The target is a peroxiredoxin family protein.

Target sequence: MAETIVICKEGTVNSYLSALIIAANSKKGGEDIAVVFVQEGLAALVDKKFRYDPGLESYAADIEKNAAEMGVPSDPLELIKMASSAGVPLYACHAWMKLLGGKPPRFDVPEGLQKLELPDFLKELSSAKKVITL

Starting binder sequence: NQQFNTIVDLLEEFFFFLIYFIDYDDDDDDDDDDEEYEKQLDLLEKKLDILRKEAQKGDDNNEKDQEKFKRLFDDFTDEFAKVYEKVEKKYQ

Every structure and every change in binding described here is the prediction of a computational model, and none has been observed in an experiment.

The first step makes the substitution I7->L in the binder's first helix, and the variant is predicted to bind better. The isoleucine rests against V131, on a strand of the target, whereas the leucine leans toward L125, on a target helix. The two side chains are equal in size and similarly hydrophobic, so the gain probably comes from shape: leucine branches farther from the backbone and is generally more comfortable in a helix. This variant becomes the incumbent, the best design so far, on which the next substitution is made and against which it is judged.

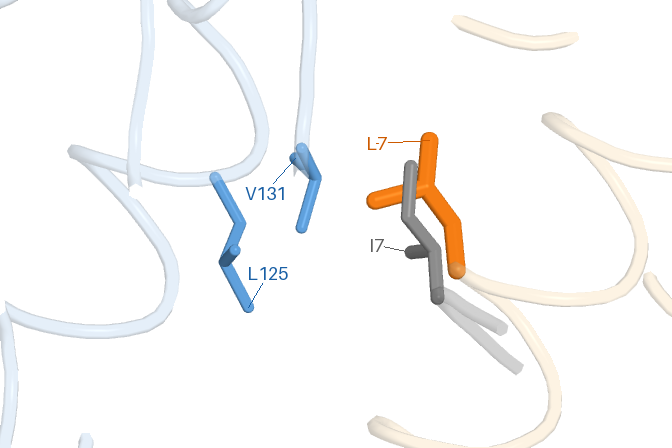
I7->L beside target residues L125 and V131, with the old side chain in gray, the new one in orange and the target's residues in blue. These views use one predicted model apiece and draw its polar contacts as dashes; a bond that most other predictions lack is treated as absent in the text.

The next step is A81->E, in the binder's third helix, and its predicted effect is neutral. The glutamate keeps the alanine's contact with target P119 and adds a salt bridge to target K123. An extra charge pair looks attractive, but both partners must give up some water and some freedom of movement to form it, which may cancel the benefit. The incumbent keeps A81.

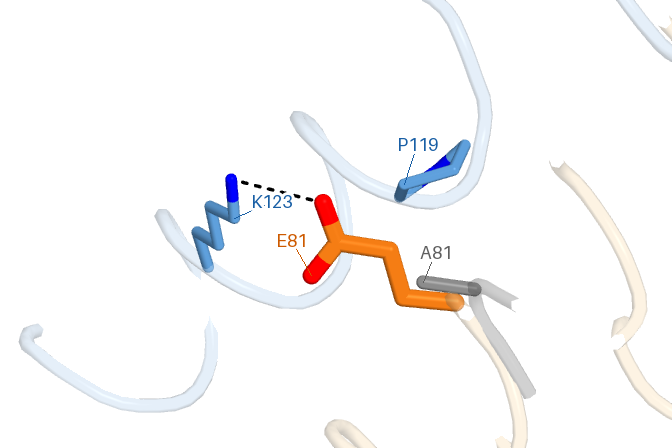
A81->E with target residues P119 and K123.

D25->E, in the first helix, leaves predicted binding essentially unchanged. Neither the aspartate nor the glutamate makes a lasting contact with the target. The substitution lengthens the side chain by one carbon while preserving its charge, and it is not carried forward.

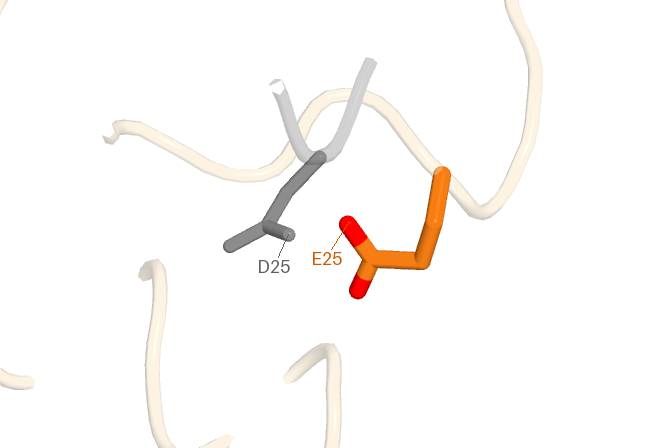
D25->E, with the old binder laid onto the new pose and no target residue near enough to be drawn.

With E88->Q, in the third helix, the design is predicted to bind about as well as the incumbent. The glutamate forms a salt bridge with target K98 but also lies close to the like charge of target E117. Glutamine removes that repulsion and keeps a hydrogen bond to K98. Giving up an attraction and a repulsion together plausibly amounts to an even trade, and E88 stays.

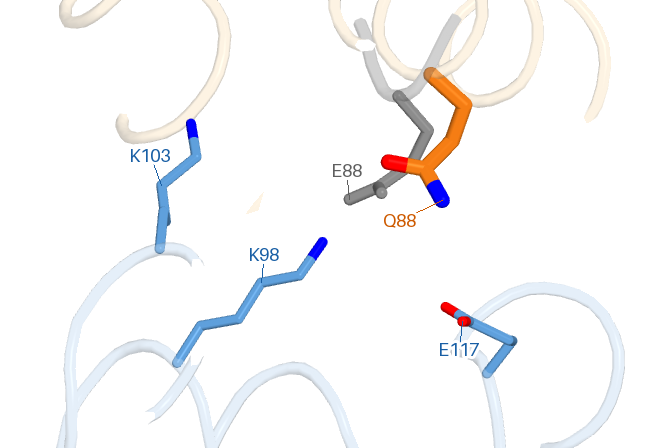
E88->Q among target residues K98, K103 and E117.

Y84->L, one turn back along the same helix, has a negative predicted effect. The tyrosine lies against target L118 and P119 and hydrogen bonds to target K98 and E117. Leucine keeps the hydrophobic contacts and also reaches L122, but it cannot make those hydrogen bonds.

The binder also shifts on the target. Its T6 now meets target T133, and its F14 meets C93 and W96, while its L7 and L10 leave L125 and its Q3 loses a hydrogen bond to the backbone of K129. The tyrosine therefore seems to help set the position of the whole binder, although this step cannot separate the role of its ring from that of its hydroxyl. The incumbent retains Y84.

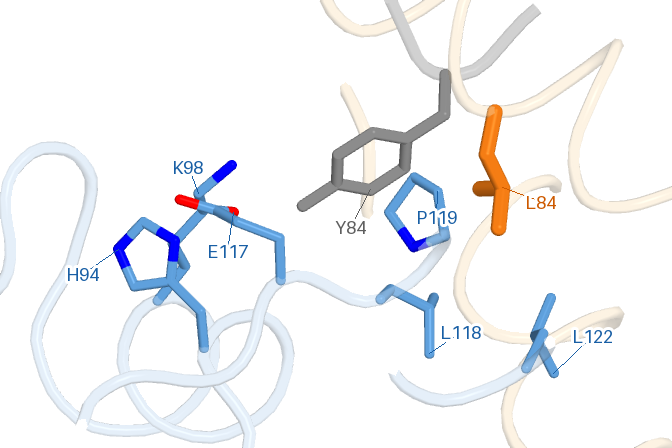
Y84->L surrounded by target residues H94, K98, E117, L118, P119 and L122.

The variant carrying T77->F, also in the third helix, is predicted to bind worse. The threonine touches target L122, and the phenylalanine touches both L122 and K123. Elsewhere, however, binder L11 loses its contact with L122, and binder Y84 loses its hydrogen bond to E117. A likely reading is that the ring is too bulky for this spot and disturbs its neighbors, so extra contact at one position does not improve the interface as a whole. The threonine is kept.

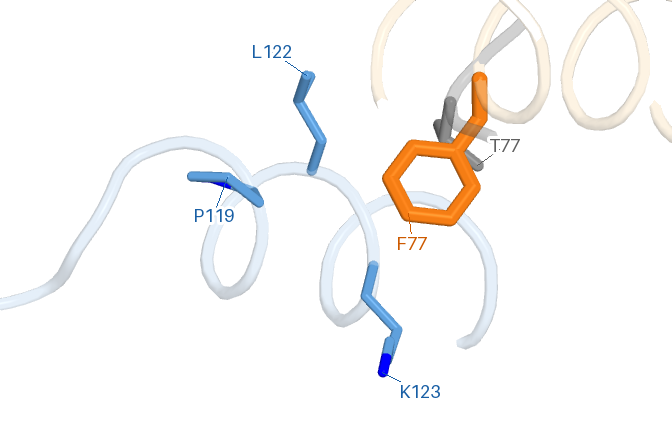
T77->F next to target residues P119, L122 and K123.

Y91->F, near the end of the third helix, makes no appreciable difference to predicted binding. Both rings lie against K103, in a loop of the target. The substitution removes only the hydroxyl, which appears to contribute little here, and the incumbent is unchanged.

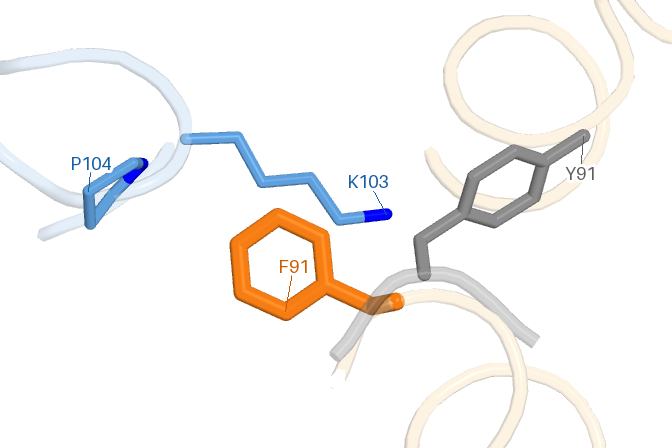
Y91->F with target residues K103 and P104.

Back in the first helix, the predicted effect of Y20->L is neutral. The tyrosine sits against target L99, which the shorter leucine only grazes. Since loosening this contact carries no evident cost, close packing at position 20 is probably not a major source of binding. Y20 remains.

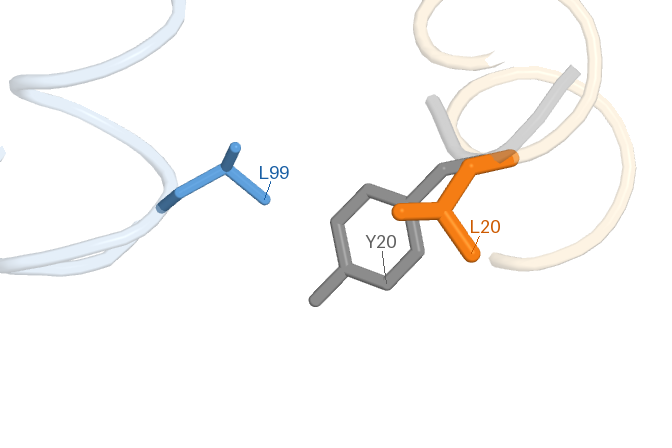
Y20->L and target residue L99.

After K70->A, in the third helix, the design is predicted to bind worse. The lysine donates a hydrogen bond to target S126, while the alanine is too short to stay in touch with the target and has no polar group to offer. The loss of that bond is the simplest explanation. Set beside the idle salt bridge from position 81, it suggests that polar contacts have to be judged site by site. The incumbent keeps its lysine.

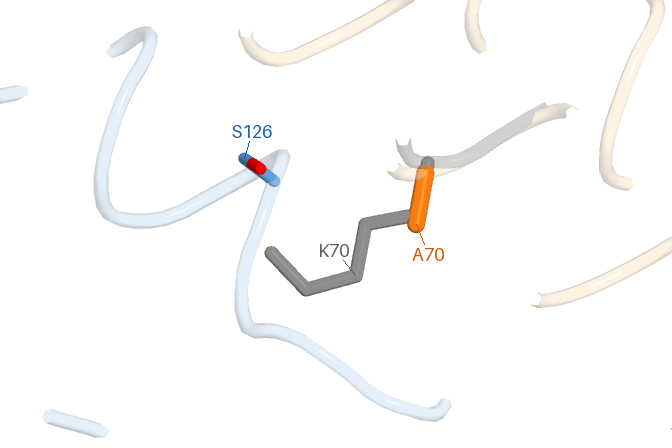
K70->A and target residue S126.

The step F17->I, in the first helix, is predicted to bind far better. The phenylalanine spreads across target A95, W96, L99 and L118, while the isoleucine touches only W96 and L99. Binder Y84 also loses its hydrogen bond to E117, so that particular bond is evidently dispensable in the model.

A shrinking set of contacts does not by itself explain so large a gain. One possibility is that the rigid ring crowds this hydrophobic patch, and a more compact nonpolar side chain lets the helix sit more comfortably. The design with I7->L + F17->I becomes the incumbent.

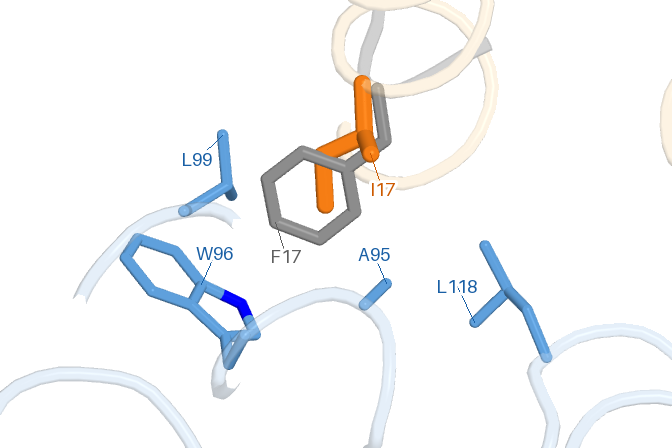
F17->I among target residues A95, W96, L99 and L118.

For Q3->W, at the start of the first helix, the predicted effect is negative. In the incumbent, the glutamine only brushes target K129, K130 and V131. The tryptophan settles against K129, and at the far end of the interface binder E88 is no longer close to the like charge of E117. Neither change looks harmful, so the contacts leave the result unexplained. Tryptophan may simply be too large and hydrophobic for this lysine-rich edge, where glutamine can hydrogen bond to the K129 backbone, as it does in the starting design. Q3 stays.

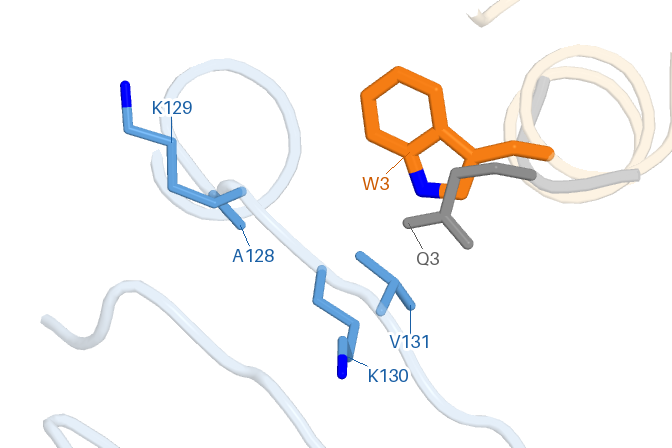
Q3->W beside target residues A128, K129, K130 and V131.

Y91->F is now tried on the incumbent that carries I17, and predicted binding again holds level. Either ring rests on target K103. The same result in two backgrounds strengthens the inference that the hydroxyl is unimportant, and the substitution is again left behind.

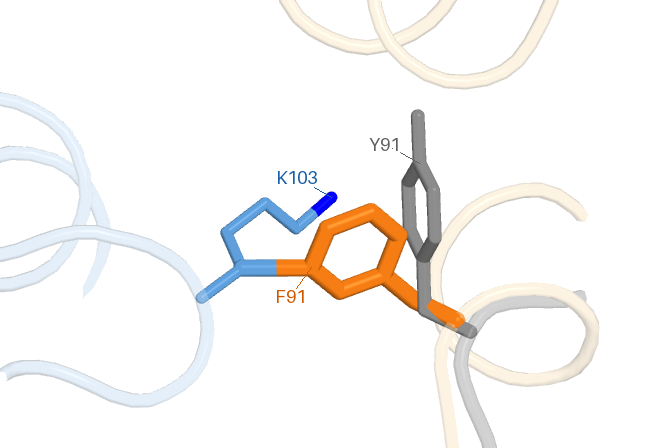
Y91->F with target residue K103.

With F21->W, in the first helix, the binder is predicted to bind worse. The phenylalanine contacts target A95, K98 and L99. The tryptophan keeps A95 and K98 but exchanges L99 for K103, and binder I17, one turn away, loses its contact with target W96. The larger ring seems to pull away from the hydrophobic patch and unsettle its neighbor, much as the bulky replacement at position 77 appears to do. F21 is retained.

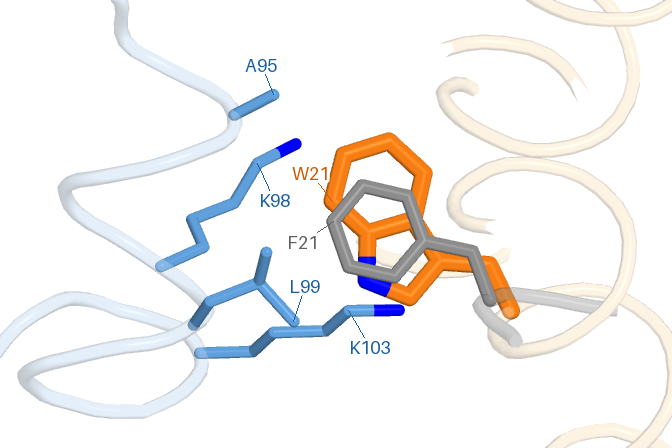
F21->W among target residues A95, K98, L99 and K103.

Y20->I brings no real change in predicted binding. Like the tyrosine, the isoleucine lies against target L99. Tyrosine, leucine and isoleucine have now given similar results here, which suggests that the position tolerates different hydrophobic shapes and needs neither a ring nor a hydroxyl. The incumbent keeps Y20.

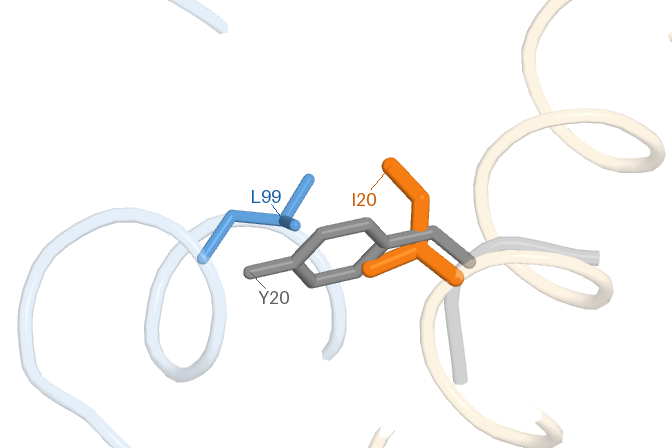
Y20->I and target residue L99.

The substitution F14->A, in the first helix, has a positive predicted effect. The phenylalanine contacts target L118, F121, L122 and L125, of which the alanine keeps only L118 and L122. Meanwhile, binder I17 gains a contact with L118. Removing the ring may let the helix nestle against the target, and alanine is also an excellent helix former. Because the substitution is tested only with I17 present, its benefit could depend on that neighbor. A14 joins L7 and I17 in the incumbent.

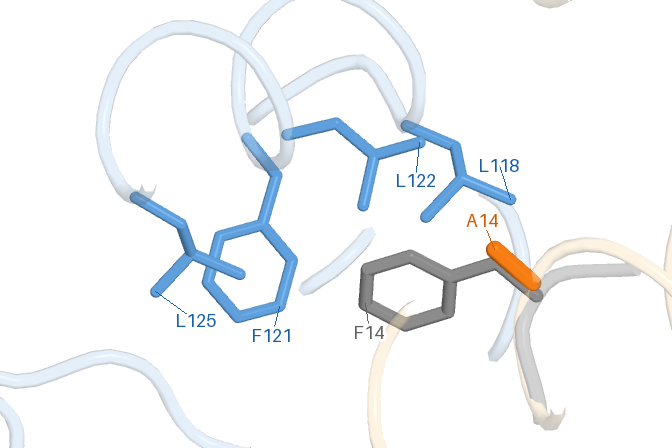
F14->A with target residues L118, F121, L122 and L125.

D31->S, in the binder's second helix, is neutral in its predicted effect. Neither side chain stays in contact with the target, so removing this negative charge has no obvious way to alter the interface. The aspartate is kept.

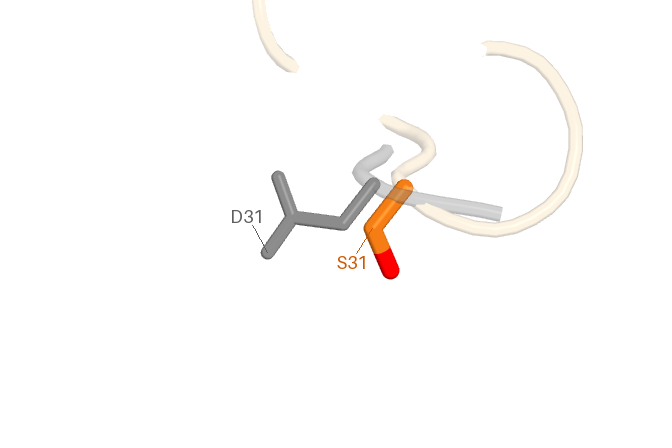
D31->S, with no target residue near enough to be drawn.

The best design overall carries I7->L + F14->A + F17->I. It is predicted to bind far better than the starting design, and its interface is modelled with confidence.

Final binder sequence: NQQFNTLVDLLEEAFFILIYFIDYDDDDDDDDDDEEYEKQLDLLEKKLDILRKEAQKGDDNNEKDQEKFKRLFDDFTDEFAKVYEKVEKKYQ

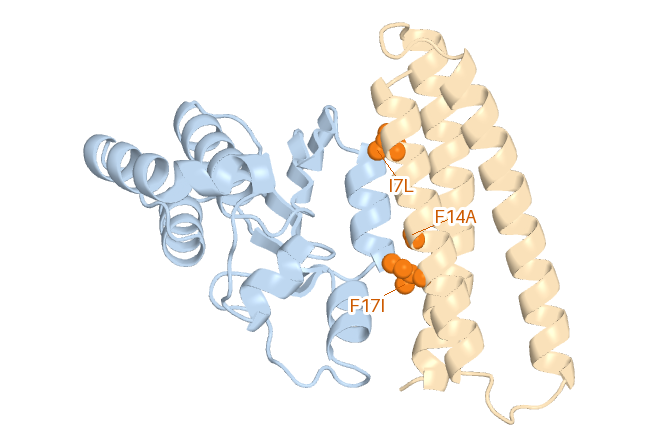
The whole final complex, with the target in pale blue, the binder in pale orange and the side chains that differ from the start as orange spheres.

The predictions favor a binder that covers the target's hydrophobic surface, around W96, L99, L118, L122 and L125, with closely fitting side chains of modest size. On the binder's first helix, that means isoleucine at 17, which gives the largest predicted gain, together with alanine at 14 and leucine at 7. In the final model L7 rests on target V131, so its benefit is better attributed to general fit than to a specific contact with L125. Binder L10, L11, F73 and F80 complete the hydrophobic face, although no step varies them.

Around this core, the predictions favor phenylalanine at binder position 21 against target A95, K98 and L99, a small threonine at 77 against L122, and tyrosine at 84 against L118 and P119. At the polar edges they favor lysine at 70, hydrogen bonded to target S126, and glutamine at 3, near the K129 backbone. Binder E13, bonded to target Q39 and W96, and binder D74, bonded to S126, add polar contacts whose worth is untested. Positions 20, 81, 88 and 91 accept the alternatives tried, as do 25 and 31 away from the interface.

The changes to avoid, according to the model, are larger aromatic side chains at 3, 21 and 77, and the removal of the lysine at 70 or the tyrosine at 84. On this target, the predictions reward a side chain that fits alongside its neighbors more than one that simply touches more of the surface.